The target is a DUF1643 domain-containing protein from Eubacteriales.

Target sequence: MSMANTIETNSTVKTTAVFSKSRKDRYLLKAEWDSNKKSLAIIMTYPSSADELIFDQTTMLVRNGVVKNDFGSVSIINLFSSIDNPLPKTDKTNTSFVMRECDNADVIIVAYGRSTSFEEEKKAFLNALTEHYNDKLHTIIDSKGLMFSHPLSPLAHRWNIQKLEWKR

Starting minibinder: MSKEERLEIYYSFMIRLYKAYRKGYISKEVLEKFLKLLESVDFEDDKSFYRVMNKLMKALEEILRKQ

Folding the sequences together gives this model.
Amino acid sequence: MSMANTIETNSTVKTTAVFSKSRKDRYLLKAEWDSNKKSLAIIMTYPSSADELIFDQTTMLVRNGVVKNDFGSVSIINLFSSIDNPLPKTDKTNTSFVMRECDNADVIIVAYGRSTSFEEEKKAFLNALTEHYNDKLHTIIDSKGLMFSHPLSPLAHRWNIQKLEWKR
Amino acid sequence: MSKEERLEIYYSFMIRLYKAYRKGYISKEVLEKFLKLLESVDFEDDKSFYRVMNKLMKALEEILRKQ
Repeated sequence: MSMANTIETNSTVKTTAVFSKSRKDRYLLKAEWDSNKKSLAIIMTYPSSADELIFDQTTMLVRNGVVKNDFGSVSIINLFSSIDNPLPKTDKTNTSFVMRECDNADVIIVAYGRSTSFEEEKKAFLNALTEHYNDKLHTIIDSKGLMFSHPLSPLAHRWNIQKLEWKR
Repeated sequence: MSKEERLEIYYSFMIRLYKAYRKGYISKEVLEKFLKLLESVDFEDDKSFYRVMNKLMKALEEILRKQ
């Protein structure tokens, strides 16, 4: 009887992180657990310190949000790749990873928050994504109805995923 | 041309490369060759940017024309 009153569940998650050799840049943090479900690419501004095993708060919130919204994988990518750099620049290796993951994903979420920093890069990036990936381009809407909510935003703890309405 | 416009051209070209690769129009080897050539792109120098990107866009256009 003792074991019959319990239920055991388990899961396997394959995690992948791609860094520069110096580990000053993180190009990709990916997790996969169900290939029968849709894949998500989520784009933020710059990476946290998380890797394939060590989570930070951002990674935990993303992983929970992705699972709760019934995705089977998530690629965490960023506009910039440098960790802990106040003046990041467009990195061409990073762009390769970003565009590969965006192309392969079923859904793209832009979630880099509402900071006014890096407007040129954000606008160029959004214009290109809208031109070529409009059909799968989404954002997280916060409780005040504003776009681009970052997963750490207290107004976006429940993800309201909507098609991104972006005009040049 | 502004830096924003140069970045947009660059991002759009990168997207077109990965779409072409996914659709089977270019091989992994061709994709990697383009990515290597893109390493020389300079977002701060309008003339250099235009010269490199125009060359790469024409090369991709020629390859895709054969499809």

All structures and outcomes here come from comparing computed models, not from measurements.

## Round 1

Problem: What happens when the binder's first helix takes K3N and K19R together?

Solution: The pair ranks lower, so the starting design remains the baseline. N3, like the lysine, only grazes target E120 and E121. R19 keeps the hydrogen bond to the backbone of target H132 but loses contact with Y133. Binder R22 gains a hydrogen bond to target D103, while binder F43 leaves target T90. Neither substitution can be blamed individually.

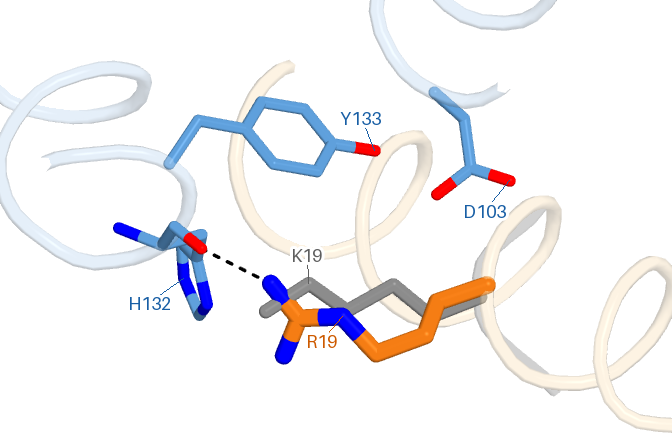
K19R is shown near target D103, H132 and Y133, with the old side chain gray, the new one orange and target residues blue. Each close-up shows one of several predicted models, with close polar atoms joined by dashes; only those that persist from model to model count as bonds in the text.

## Round 2

Problem: How does Y18W, a larger aromatic in the first helix, fare?

Solution: It is predicted to strengthen binding and joins the baseline. Y18 hydrogen-bonds to the backbone of target S96 and rests against S96, M99, R100 and D103. Tryptophan keeps the backbone bond and the M99 and R100 contacts, and adds a hydrogen bond to the S96 side chain, though it lets go of D103. The indole probably suits this patch by combining a broad nonpolar face with a hydrogen-bond donor.

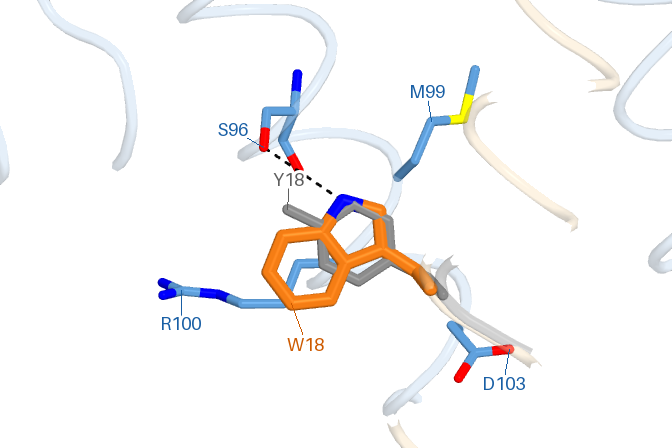
Y18W is shown with target S96, M99, R100 and D103.

## Round 3

Problem: What does K3L do near the start of the first helix?

Solution: The ranking hardly moves, and K3 stays. Leucine lies against target E120, which lysine only skims. A nonpolar side chain beside a charged carboxylate probably has little to gain from the closer approach.

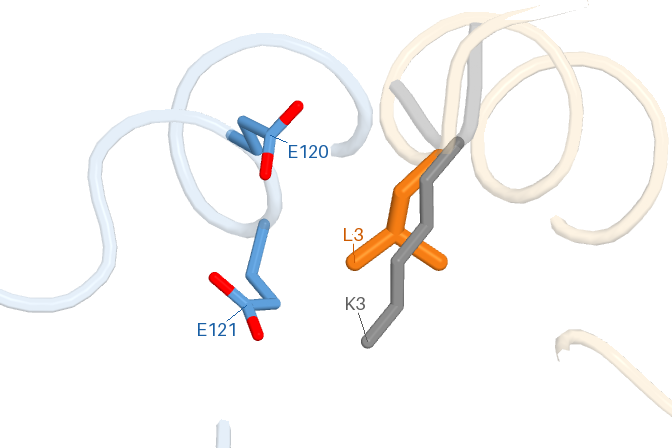
K3L is shown with target E120 and E121.

## Round 4

Problem: What follows from L35M and S40T, both in the binder's second helix?

Solution: The modelled interaction gets much weaker, and both are dropped. M35 sits more firmly against target S96 than leucine does, while T40 loses serine's faint contact with target K92. Binder M14 parts from target M99, and binder F43 from K92. These shifts hardly explain so large a fall, and the two effects cannot be separated.

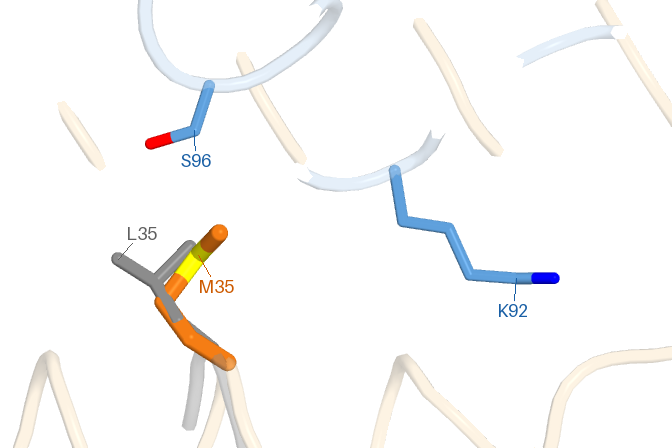
L35M is shown with target K92 and S96.

## Round 5

Problem: How does the design respond to F43M, in the loop after the second helix?

Solution: It ranks about level, so F43 is retained. The phenyl ring leans on target T90 and K92, whereas the flexible methionine finds no lasting partner. These contacts apparently contribute little.

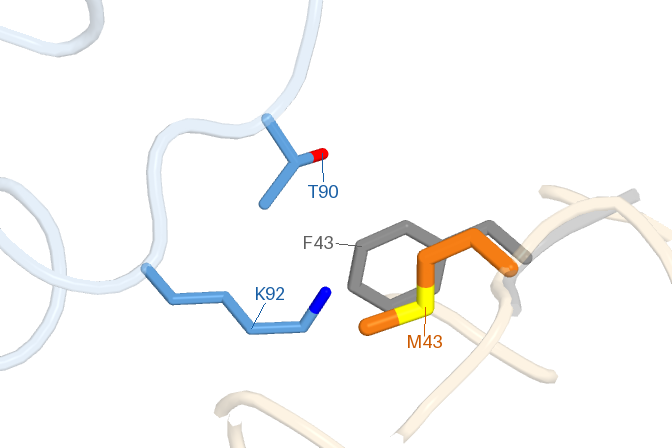
F43M is shown with target T90 and K92.

## Round 6

Problem: What comes of combining I15Q in the first helix with L35I in the second?

Solution: The variant severely underperforms in silico and is set aside. It cannot be placed reliably on the target, so its contacts are unknown. In the baseline, I15 nestles among target M99, A128, L129, H132 and Y133, while L35 just brushes target S96. A polar amide in that largely hydrophobic pocket is a plausible cause, but the branched I35 could also disturb its helix.

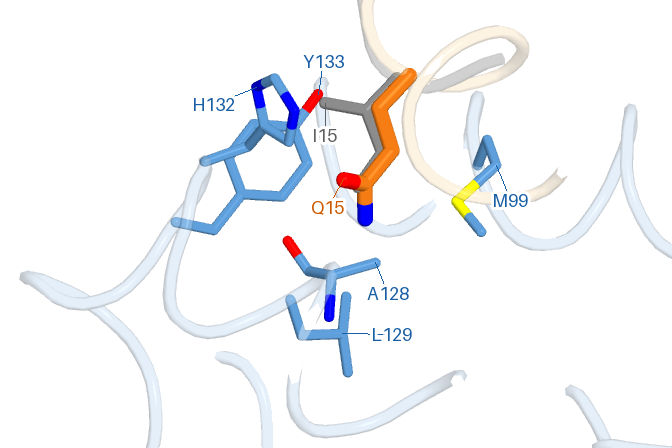
I15Q is shown with target M99, A128, L129, H132 and Y133.

## Round 7

Problem: What is the effect of a negative charge in the second helix, L35D?

Solution: The design is expected to be a far weaker binder, and L35 stays. Aspartate replaces a marginal contact with target S96 by a salt bridge to target K92. Meanwhile, binder W18 loses its bond to the S96 backbone, I15 leaves target L129, and M14 leaves target M99. Leucine may support the helix arrangement that presents these residues, a role the salt bridge cannot fill. That would also fit the earlier variants carrying M35 and I35.

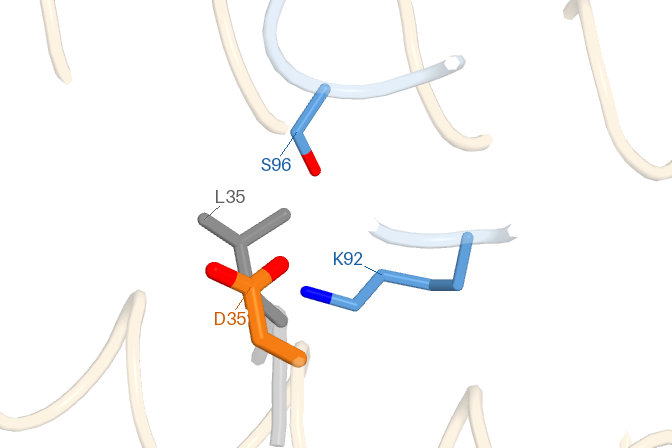
L35D is shown with target K92 and S96.

## Round 8

Problem: Where do Y11H and K19R, both in the first helix, leave the design?

Solution: It ranks lower, and the baseline is unchanged. Y11 spans target T95, M99, A124 and F125, but the smaller, more polar histidine no longer reaches T95. R19 again keeps its bond to target H132 and loses Y133. Poorer coverage of a mostly nonpolar surface may be the cost, although Y11H is not tested alone.

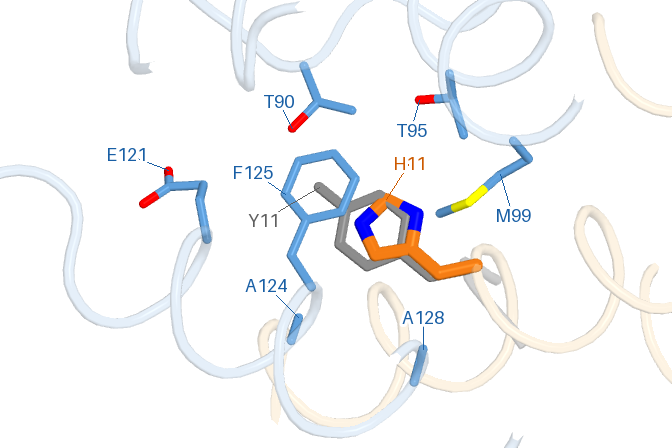
Y11H is shown with nearby target residues, including T95, M99, A124 and F125.

## Round 9

Problem: What do neighbouring lysines, I15K and R16K, do in the first helix?

Solution: They are predicted to weaken binding greatly and are discarded. The model finds no dependable binding arrangement. In the baseline, R16 rests on target H132 and I15 fills the pocket beside it. R16K preserves charge, whereas I15K would bury one among nonpolar groups. Position 15 is therefore the likelier cause, consistent with round 6, though neither round isolates it.

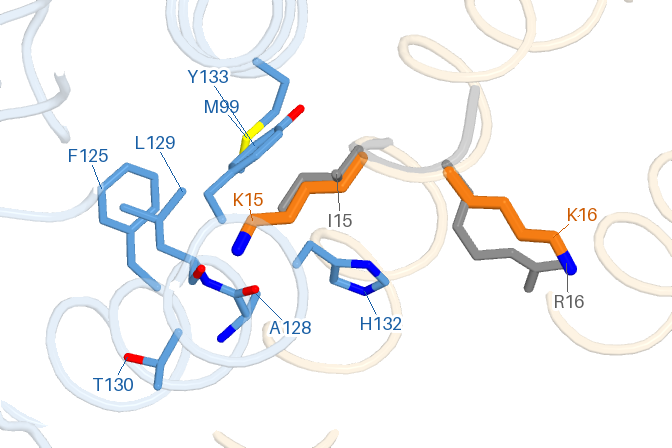
I15K and R16K are laid onto the earlier design's pose, near target M99, A128, L129, H132 and Y133.

## Round 10

Problem: What results from L38V and E39Q in the second helix?

Solution: This variant outperforms the baseline in silico, and both substitutions carry forward. V38, like leucine, scarcely meets target K92. Q39 keeps the hydrogen bond from its backbone to K92 and now also lies against that lysine. The closer fit may help, even without the negative charge, but the credit belongs to the pair. Binder M14 loses target M99 here too, so that loss alone is unlikely to explain rounds 4 and 7.

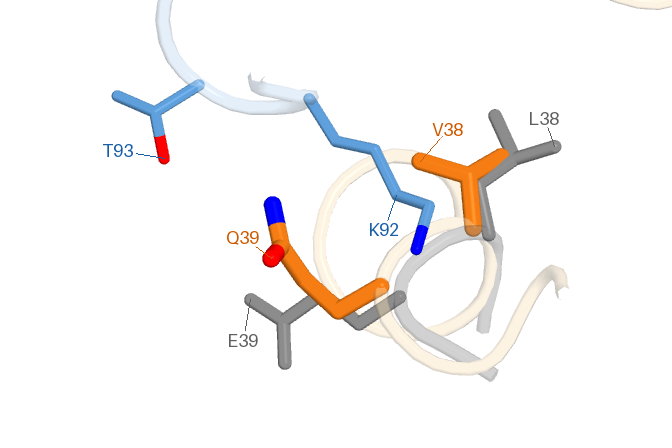
E39Q and L38V are shown with target K92 and T93.

## Round 11

Problem: How does a longer side chain in the first helix, S12M, perform?

Solution: The modelled interaction gets weaker, so S12 remains. Serine sits at the fringe of target A128, E131 and H132, and methionine presses against them all. The added contact does not explain the decline, though a bulky nonpolar group might crowd this partly polar edge.

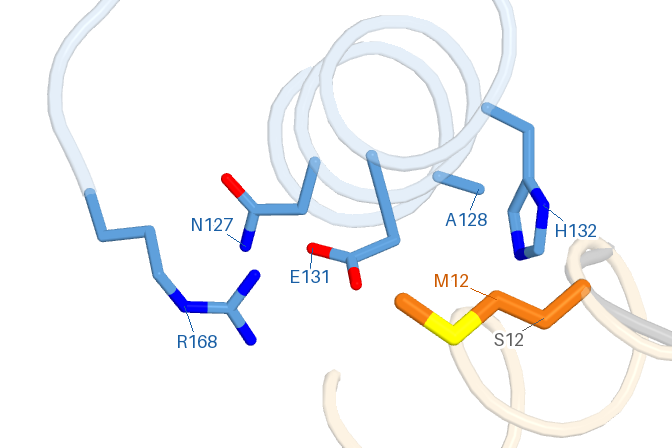
S12M is shown with target N127, A128, E131, H132 and R168.

## Round 12

Problem: What does Y10T change in the first helix?

Solution: It ranks lower and is not kept. In this baseline, Y10 lies against target K92 and T95 and hydrogen-bonds to T95. Threonine also has a hydroxyl but makes no consistent contact, presumably because it is too short. Binder Q39 loses its backbone bond to K92 as well, and I15 slips from target L129, suggesting that the ring helps seat its neighbours.

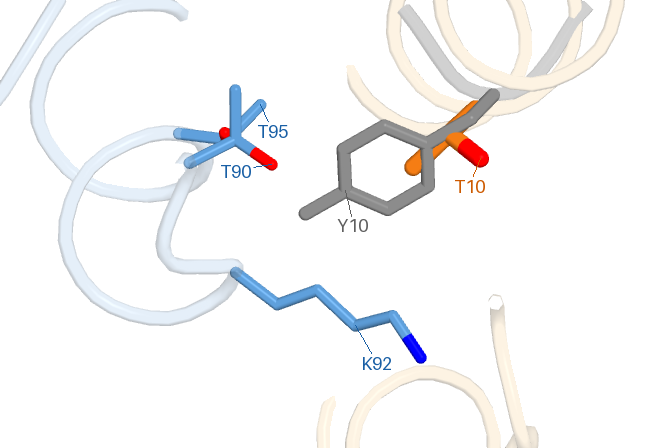
Y10T is shown with target T90, K92 and T95.

## Round 13

Problem: How does K19R fare alongside V41L in the binder's loop?

Solution: Predicted binding is essentially unchanged, and neither is adopted. R19 once more holds the backbone of target H132 while giving up Y133. L41 keeps valine's hydrogen bond to target K92, which comes from the binder's backbone and so needs no particular side chain.

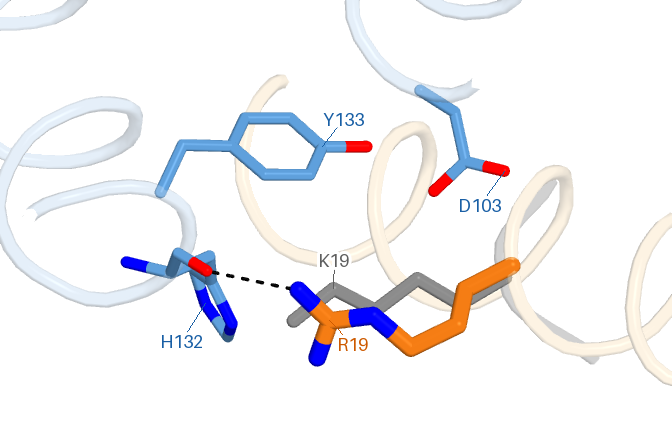
K19R is shown with target D103, H132 and Y133.

## Round 14

Problem: What happens when the loop takes F43L?

Solution: The two designs rank alike, and the baseline stands. Leucine reproduces phenylalanine's contacts with target T90 and K92. Taken with round 5, this suggests that the position needs no aromatic ring.

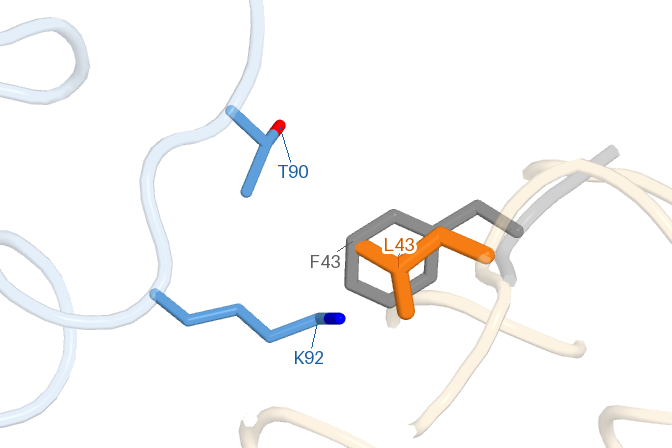
F43L is shown with target T90 and K92.

## Round 15

Problem: What does K3R, which keeps the positive charge, do in the first helix?

Solution: It makes no clear difference in silico, so lysine stays. In the current baseline, K3 forms a salt bridge with target E121. Arginine bridges to both E120 and E121, but such pairs at an interface's edge probably gain little over contact with water.

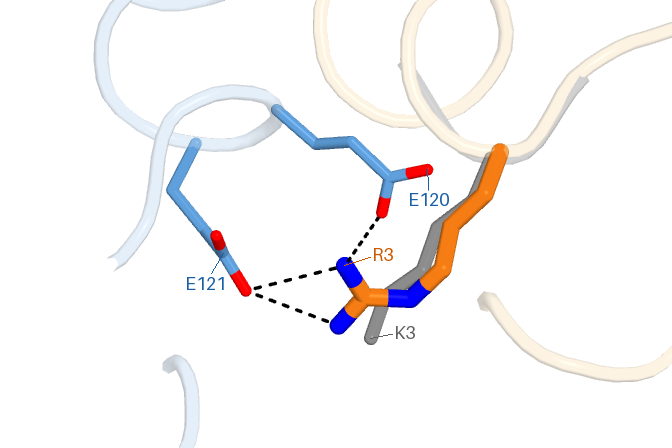
K3R is shown with target E120 and E121.

## Round 16

Problem: What is the outcome of K19R with Y21K, also in the first helix?

Solution: The variant ranks on a par with the baseline, which is retained. Position 21 has no stable target contact as either residue. R19 again keeps target H132 and loses Y133. With round 13, this suggests that K19R is roughly neutral, pointing tentatively to its partners as the cause of the declines in rounds 1 and 8.

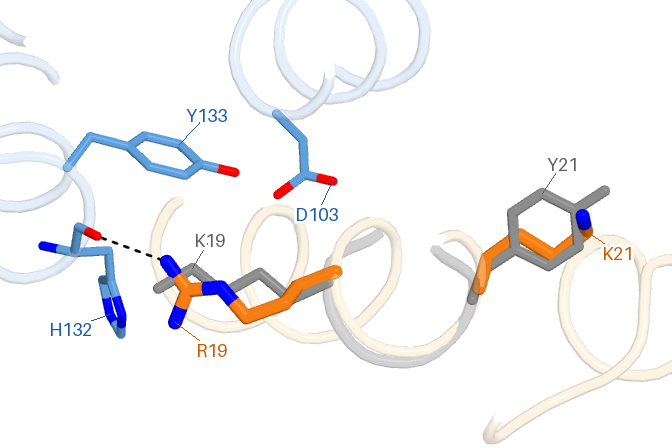
K19R and Y21K are shown with target D103, H132 and Y133.

## The resulting design

The best design carries Y18W, L38V and E39Q. It has a confidently modelled interface and is expected to be a stronger binder than the starting design.

Final sequence: MSKEERLEIYYSFMIRLWKAYRKGYISKEVLEKFLKLVQSVDFEDDKSFYRVMNKLMKALEEILRKQ

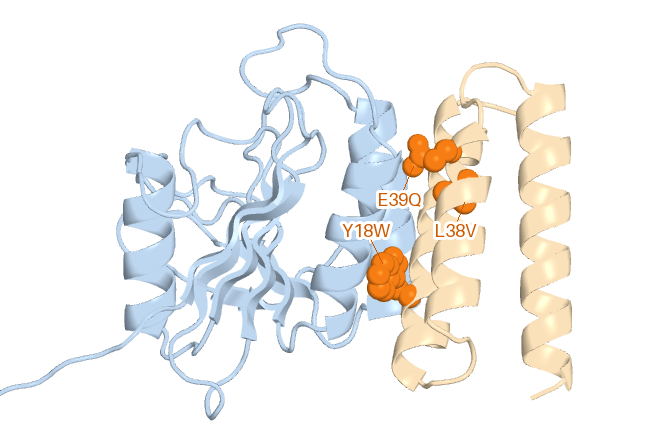
The whole final complex is shown with the target pale blue, the binder pale orange and the side chains that differ from the start as orange spheres.

The predictions favor a binder whose first helix lays large hydrophobic and aromatic side chains across the target's helices. Binder Y10 reaches target K92 and T95, and Y11 covers T95, M99, A124 and F125. Position 15 appears to need a nonpolar residue such as isoleucine for the pocket around target M99, A128 and L129. At 18, tryptophan is preferred to tyrosine, resting on target M99 and R100 while hydrogen-bonding to S96.

Polar contacts flank this core. Binder E8 pairs with target R168 and binder R22 with target D103, though neither is tested, and lysine or arginine at 19 bonds to the backbone of target H132. Beyond the first helix, the models favor L35 and the V38 and Q39 pair, with the backbones of 39 and 41 holding target K92. Positions 3 and 43 tolerate several side chains.

The predictions argue against shrinking the aromatics at 10 and probably 11, placing polar or charged groups at 15, putting methionine at 12, or replacing L35, especially with aspartate. Around this target, an extra contact or salt bridge does not by itself bring stronger predicted binding.